Nanobody mutations against 2-phospho-L-lactate guanylyltransferase

The target is 2-phospho-L-lactate guanylyltransferase from Actinomycetes.

Target sequence: MQGTVYTFETDSREGVVLLDDGSPVPFDAAAFDAGGMRFLRPGQRVRMTLDPAGGRVVLVTLHTLPDPLR

Starting nanobody, numbered sequentially along the chain, as is the target: QVQLQESGGGLVQAGGSLRLSCTTSGFTSNNYLVSWFRQAPGEEREFVGAILRNYDNPYYADSVKGRFTISRDNAKNTFYLQMNSLKTEDTAVYYCAARILRKGRPPDYAYWGQGTQVTVSS

This is the structural model for those sequences.
Amino acid sequence: MQGTVYTFETDSREGVVLLDDGSPVPFDAAAFDAGGMRFLRPGQRVRMTLDPAGGRVVLVTLHTLPDPLR
Amino acid sequence: QVQLQESGGGLVQAGGSLRLSCTTSGFTSNNYLVSWFRQAPGEEREFVGAILRNYDNPYYADSVKGRFTISRDNAKNTFYLQMNSLKTEDTAVYYCAARILRKGRPPDYAYWGQGTQVTVSS
Repeated sequence: MQGTVYTFETDSREGVVLLDDGSPVPFDAAAFDAGGMRFLRPGQRVRMTLDPAGGRVVLVTLHTLPDPLR
Repeated sequence: QVQLQESGGGLVQAGGSLRLSCTTSGFTSNNYLVSWFRQAPGEEREFVGAILRNYDNPYYADSVKGRFTISRDNAKNTFYLQMNSLKTEDTAVYYCAARILRKGRPPDYAYWGQGTQVTVSS
């Protein structure tokens, strides 16, 4: 799924993405770290992967980047 | 019980202004997002904008950016939608909704107000 970074806290590496319909999707440091970026800024376009079983976000990365290796 | 109540709707001439209010109660946490939506007859519900309860960083849909302003008064648990330069196309029922933010996953559901009618005449 894709959205726009709404918030990102550099110390905790947590944030919120807004989908185009305004739905908020919080993510934690593990999902951010999996994406291979140093930080995110409000307004950046990102893609996210949810854990199929639990709906937890497991990956956040810039929408133009390939999935990182395992 | 989480409750949201909109107010401030009415009839206004094109080019005019109107301020809507959304009063929230019953939250056990301040970590929630309030969003504004609108729906005209026969159309899908449209996202208008949002603001965090805990951070003054409003976000706007492109259709209203520059004309509408979202703000909040945390002491009153009230969120505002200031609508300026109104057009007939802005005629709709306006809703506020709230979503409790959970670490690392989407909210389970949204709490909705009952809606308030805004009618913009030419």

All structures and binding effects here are computed rather than measured, and may be mistaken.

The first trial mutates lysine 103 to tyrosine in the binder's CDR3, and this binder should bind more avidly than the starting design. The lysine forms a salt bridge with target Glu14 and lies against Asp28. The tyrosine gives up the charge but still touches those residues and extends over target Gly15 and Phe27. That broader packing seems to outweigh the loss of the salt bridge and of nearby backbone hydrogen bonds to target Pro26 and Val57. This becomes the running best.

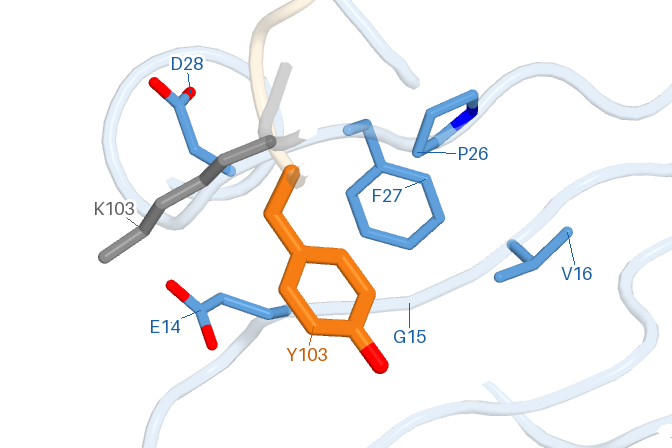
Lysine 103 (gray) to tyrosine (orange), with target residues including Glu14, Gly15, Phe27 and Asp28 in blue. Dashes in these pictures mark polar contacts in a single prediction; some don't hold up in repeat predictions, and the text doesn't count them.

Trial 2 combines tyrosine 103 to arginine with arginine 105 to leucine, both in CDR3, and the pair likely disfavors complex formation strongly. The ring covering target Gly15 and Phe27 goes, along with an arginine that only grazes Pro26 and Gly55. The variant cannot be placed reliably on the target, and the cost cannot be assigned to either mutation.

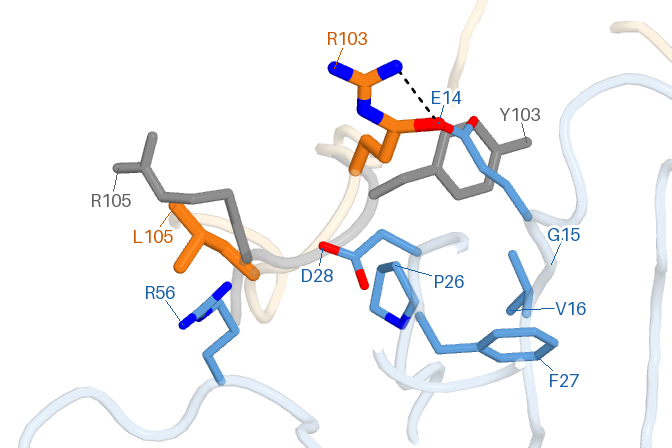
Tyrosine 103 to arginine and arginine 105 to leucine, with target Glu14, Phe27, Asp28 and Arg56.

In trial 3, proline 58 to tyrosine in CDR2 presumably makes the binder far inferior to the running best. The proline hardly reaches target Tyr6, and the variant has no dependable bound structure, so contacts offer no explanation. Proline restricts the backbone, and may help position the neighboring binder residues that do engage Tyr6.

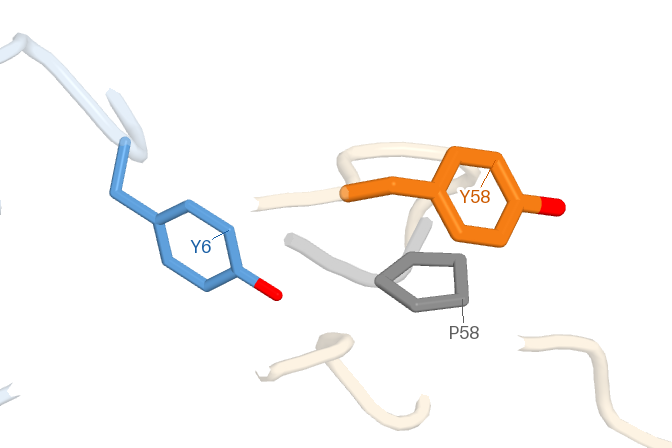
Proline 58 to tyrosine, with target Tyr6.

Trial 4 changes arginine 99 to tyrosine in CDR3, and with it the binder is predicted to grip the target better. The arginine rests on target Pro24, whereas the tyrosine covers Ser23 too. Aromatic faces pack well against proline rings, which may account for the gain. Farther along the loop, binder Gly104 now makes backbone hydrogen bonds with target Pro26 and Val57, although binder Tyr55 leaves target Tyr6 and Thr7. Tyr99 joins Tyr103 in the running best.

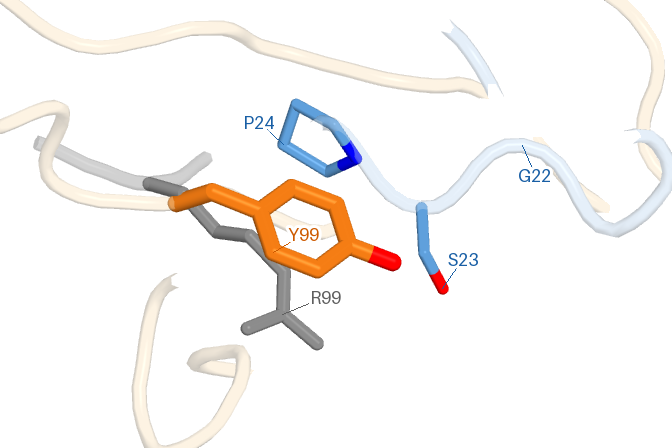
Arginine 99 to tyrosine, beside target Gly22, Ser23 and Pro24.

The binder in trial 5, with leucine 33 to tyrosine in CDR1 and arginine 102 to histidine in CDR3, should bind less avidly than the running best. Tyr33 retains the leucine's contacts with target Tyr6 and Pro24, adding Leu18 and a hydrogen bond to the Gly22 backbone. Either residue at 102 merely brushes target Pro26. The larger ring may crowd an already filled site despite its extra contacts, though the histidine could also be responsible.

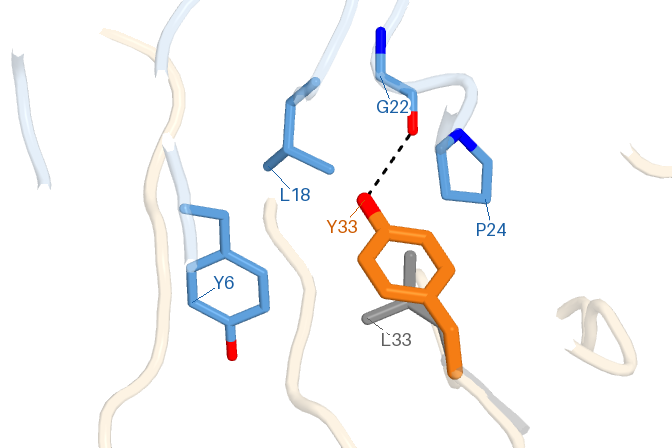
Leucine 33 to tyrosine, among target Tyr6, Leu18, Gly22 and Pro24.

Trial 6 pairs isoleucine 51 to phenylalanine in CDR2 with glycine 104 to phenylalanine in CDR3, which likely disfavors complex formation. Position 51 stays at the fringe of target Tyr6. Phe104 keeps the glycine's backbone bond to target Val57, loses the one to Pro26, and spreads across Glu14, Pro26, Phe27, Asp28 and Arg56. Meanwhile binder Tyr103 comes off target Glu14, Gly15 and Phe27, suggesting that the adjacent rings compete for one surface.

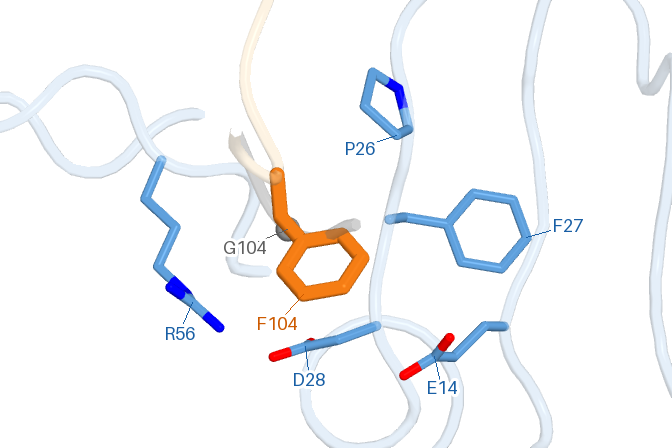
Glycine 104 to phenylalanine, with target Glu14, Pro26, Phe27, Asp28 and Arg56.

In trial 7, tyrosine 99 to histidine presumably leaves the binder much inferior to the running best. Histidine still meets target Pro24 but no longer Ser23. Binder Leu101 also loses target Pro26, and binder Gly104 loses its bonds to the backbone of Pro26 and Val57. A smaller, more polar ring apparently cannot seat the loop as tyrosine does.

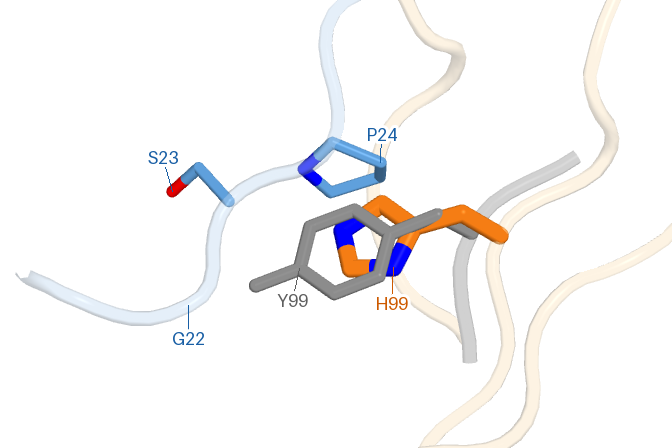
Tyrosine 99 to histidine, beside target Gly22, Ser23 and Pro24.

With glycine 104 to leucine in trial 8, the binder is expected to grip the target far worse. Leucine contacts target Phe27, Asp28 and Arg56 and preserves the backbone bond to Val57, but not that to Pro26. Binder Tyr103 again loses target Glu14 and Gly15, and framework Phe47 parts from target Asp21. As the only mutation, the added side chain seems sufficient to disturb packing well beyond its own position.

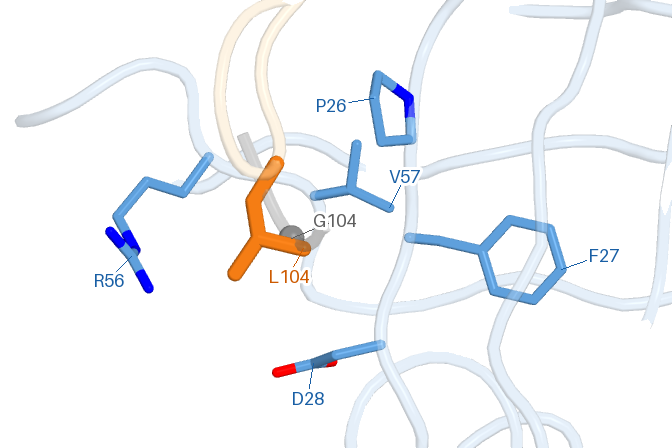
Glycine 104 to leucine, with target Pro26, Phe27, Asp28, Arg56 and Val57.

Trial 9 introduces tyrosine 103 to histidine and arginine 105 to tyrosine, and this binder should bind much less avidly than the running best. His103 hydrogen-bonds to target Glu14 and touches Asp28, but leaves Gly15 and Phe27 uncovered. Tyr105 replaces a hydrogen bond to the target's Gly55 backbone with packing against Gly55 and Arg56. Reduced coverage at 103 and a bulky ring at 105 are both plausible causes.

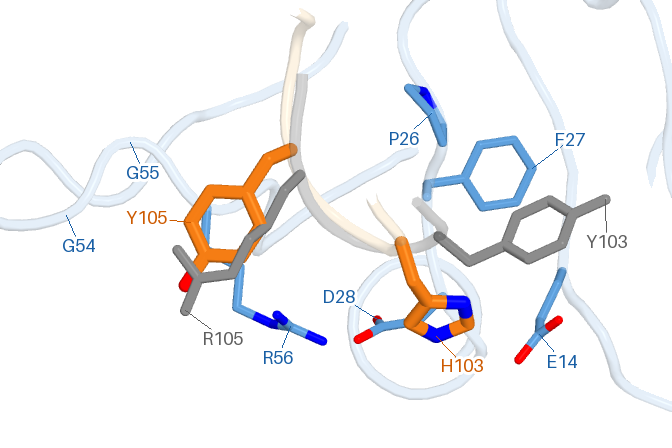
Tyrosine 103 to histidine and arginine 105 to tyrosine, with target Glu14, Asp28, Gly55 and Arg56.

In trial 10, arginine 105 to asparagine likely leaves complex formation about unaffected. The hydrogen bond to the backbone of target Gly55 gives way to one with Arg56, so arginine's length and charge appear dispensable. Binder Tyr99 also loses target Ser23, suggesting that this contact is not the main source of its advantage. The running best keeps Arg105.

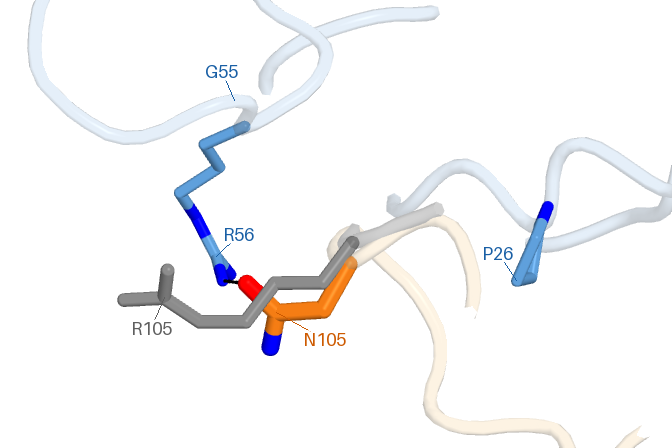
Arginine 105 to asparagine, near target Pro26, Gly55 and Arg56.

Trial 11, glycine 104 to isoleucine, presumably yields a binder far inferior to the running best. Glycine lies backbone to backbone with target Pro26 and Val57, while the variant finds no convincing way to dock. Isoleucine branches right beside the main chain, and may prevent the close approach or loop conformation that glycine allows.

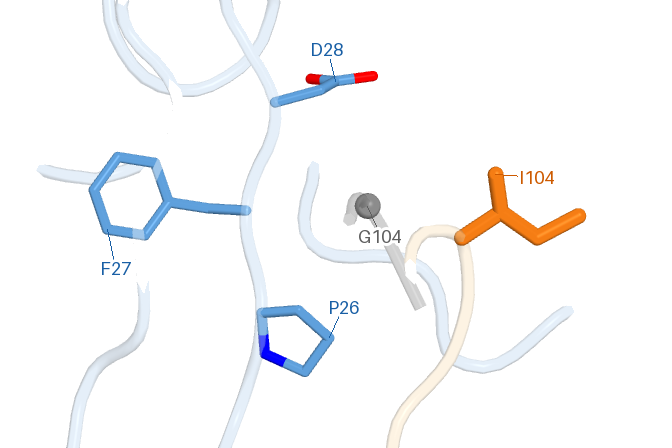
Glycine 104 to isoleucine, with target Pro26, Phe27 and Asp28.

Trial 12 changes tyrosine 59 to methionine in CDR2, and the modelled grip on the target stays about the same. Methionine preserves the packing against target Tyr6 and Leu18 and also reaches Thr4. A flexible hydrophobic chain seems to serve this patch as well as a ring does. The mutation is not carried forward.

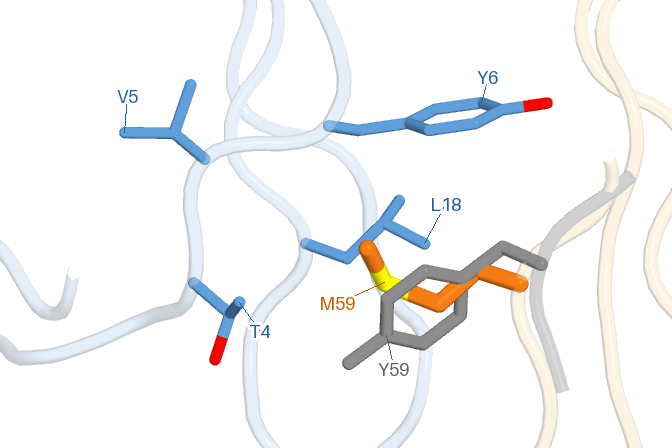
Tyrosine 59 to methionine, with target Thr4, Val5, Tyr6 and Leu18.

The binder in trial 13, with tyrosine 103 to lysine and arginine 105 to phenylalanine, should bind less avidly than the running best. Lysine restores the salt bridge to target Glu14 but gives up Gly15 and Phe27. Phe105 leans on target Gly55 and Arg56 without the arginine's hydrogen bond. The result agrees with the first trial's preference for tyrosine over lysine, although the phenylalanine's share is unknown.

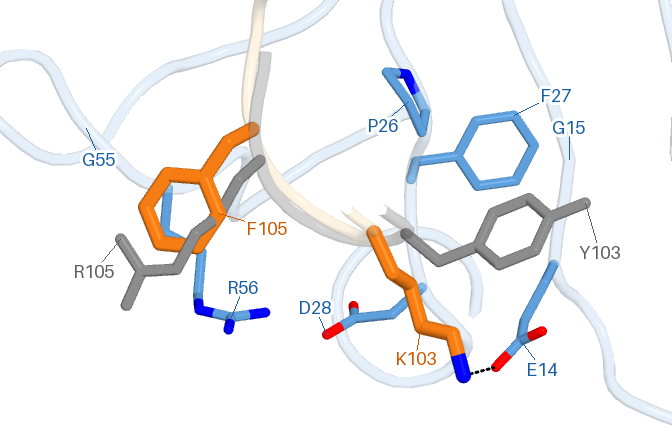
Tyrosine 103 to lysine and arginine 105 to phenylalanine, with target Glu14, Phe27, Gly55 and Arg56.

In trial 14, arginine 105 to tryptophan likely disfavors complex formation by a wide margin. The side chain that bonds to the backbone of target Gly55 is removed, and no trustworthy complex emerges to show what replaces it. Since asparagine is tolerated, the rigid bulk of the indole is a likelier problem than the missing charge.

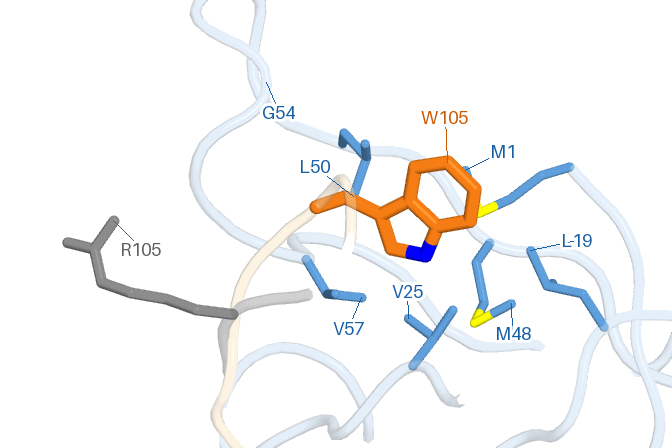
Arginine 105 to tryptophan, laid onto the earlier design's pose, with target Val25, Met48, Leu50, Gly54 and Val57.

Trial 15 combines leucine 33 to isoleucine with arginine 105 to isoleucine, presumably making the binder superior to the running best. Ile33 sits against target Tyr6 and Pro24 as leucine does, while Ile105 loses the hydrogen bond to target Gly55 and only skims that region. Elsewhere, binder Tyr55 regains target Tyr6 and Thr7, and binder Tyr103 adds Pro26, but those shifts also occur in trials that bring no gain. A snugger fit at 33 or removal of a positive charge near target Arg56 could be helping. Both mutations enter the running best.

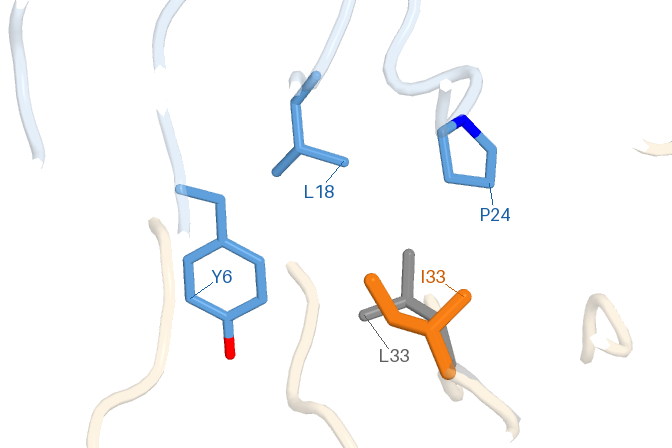
Leucine 33 to isoleucine, with target Tyr6, Leu18 and Pro24.

With asparagine 57 to threonine in CDR2 and tyrosine 103 to arginine, the binder in trial 16 is predicted to grip about as well as the running best. Position 57 bonds to target Tyr6 through its backbone, which threonine does too. Arg103 gives up target Gly15, Pro26 and Phe27, but gains a salt bridge to Glu14 and a backbone hydrogen bond to Arg56. Polar contacts may offset the lost packing in this setting, unless the threonine is compensating. Neither mutation is kept.

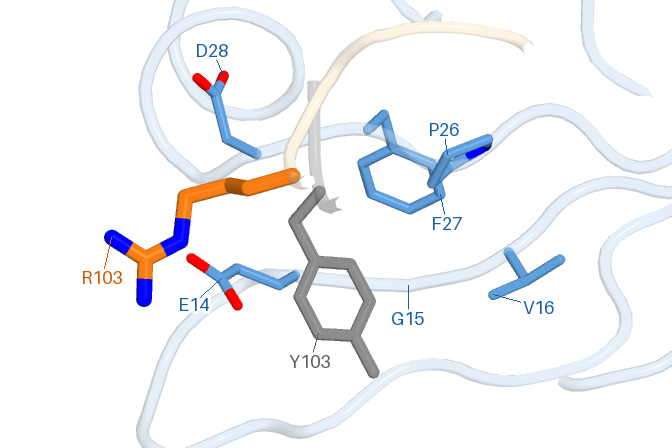
Tyrosine 103 to arginine, with target Glu14, Gly15, Pro26, Phe27 and Asp28.

Trial 17 brings tyrosine 103 to glycine and proline 107 to tyrosine, both in CDR3, and this binder should bind far less avidly than the running best. Glycine makes no lasting contact where the ring covered target Glu14, Gly15 and Pro26 through Asp28. Tyr107 only grazes target Pro24, whereas the proline rests on Pro24 and Pro26. Binder Leu101 loses Pro26 as well. Together the mutations strip away packing and probably loosen the loop.

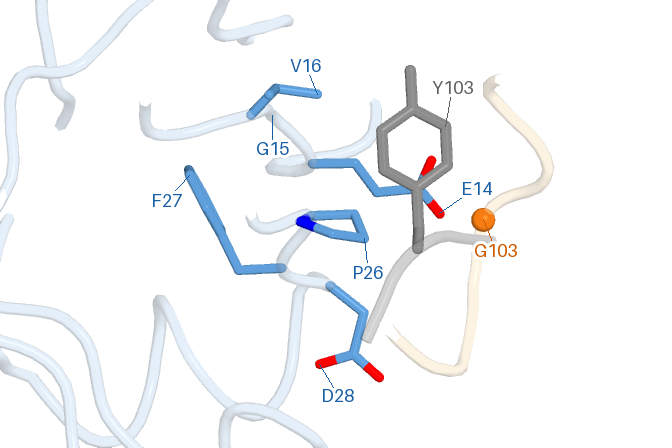
Tyrosine 103 to glycine, with target Glu14, Gly15, Pro26, Phe27 and Asp28.

The overall best is the design from trial 15, carrying leucine 33 to isoleucine, arginine 99 to tyrosine, lysine 103 to tyrosine and arginine 105 to isoleucine. It is predicted to bind far better than the starting nanobody, and its interface is modelled with confidence.

Final sequence: QVQLQESGGGLVQAGGSLRLSCTTSGFTSNNYIVSWFRQAPGEEREFVGAILRNYDNPYYADSVKGRFTISRDNAKNTFYLQMNSLKTEDTAVYYCAAYILRYGIPPDYAYWGQGTQVTVSS

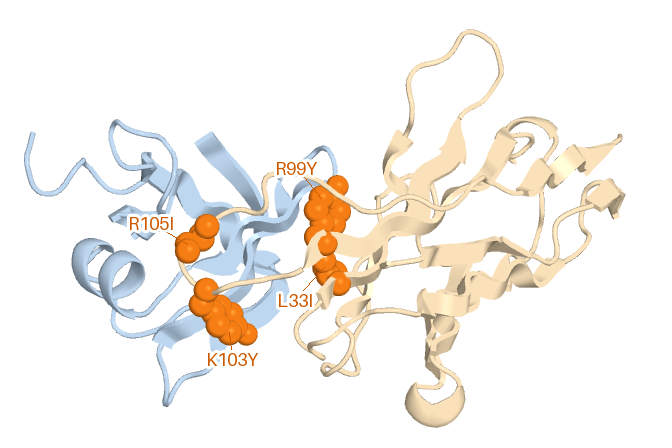
The final complex, with the target pale blue, the binder pale orange and side chains that differ from the start as orange spheres.

The predictions favor a binder whose CDR3 follows the target strand containing Pro24 and Pro26. Tyrosine at binder position 99 suits Pro24 better than arginine or histidine, with binder Leu101 and Pro107 packing against the same stretch. Tyrosine at 103 covers the target surface around Glu14, Gly15 and Phe27 and is preferred to lysine, though arginine keeps pace in one combination. Position 104 is best left as glycine, with its backbone bonded to target Pro26 and Val57.

Around target Tyr6 and Leu18, the models favor an aliphatic residue at binder position 33, tyrosine or methionine at 59, and the retained proline at 58. Binder Leu52 and Asn57 supply backbone hydrogen bonds to Tyr6, and framework Phe47 covers target Asp21 and Gly22. Binder position 105 needs no charge, accepting asparagine or, alongside Ile33, isoleucine. The predictions argue against bulky side chains at 104, tryptophan at 105 and tyrosine at 58, and, less certainly because they come in pairs, against other rings at 105, tyrosine at 33 or 107, and glycine or histidine at 103.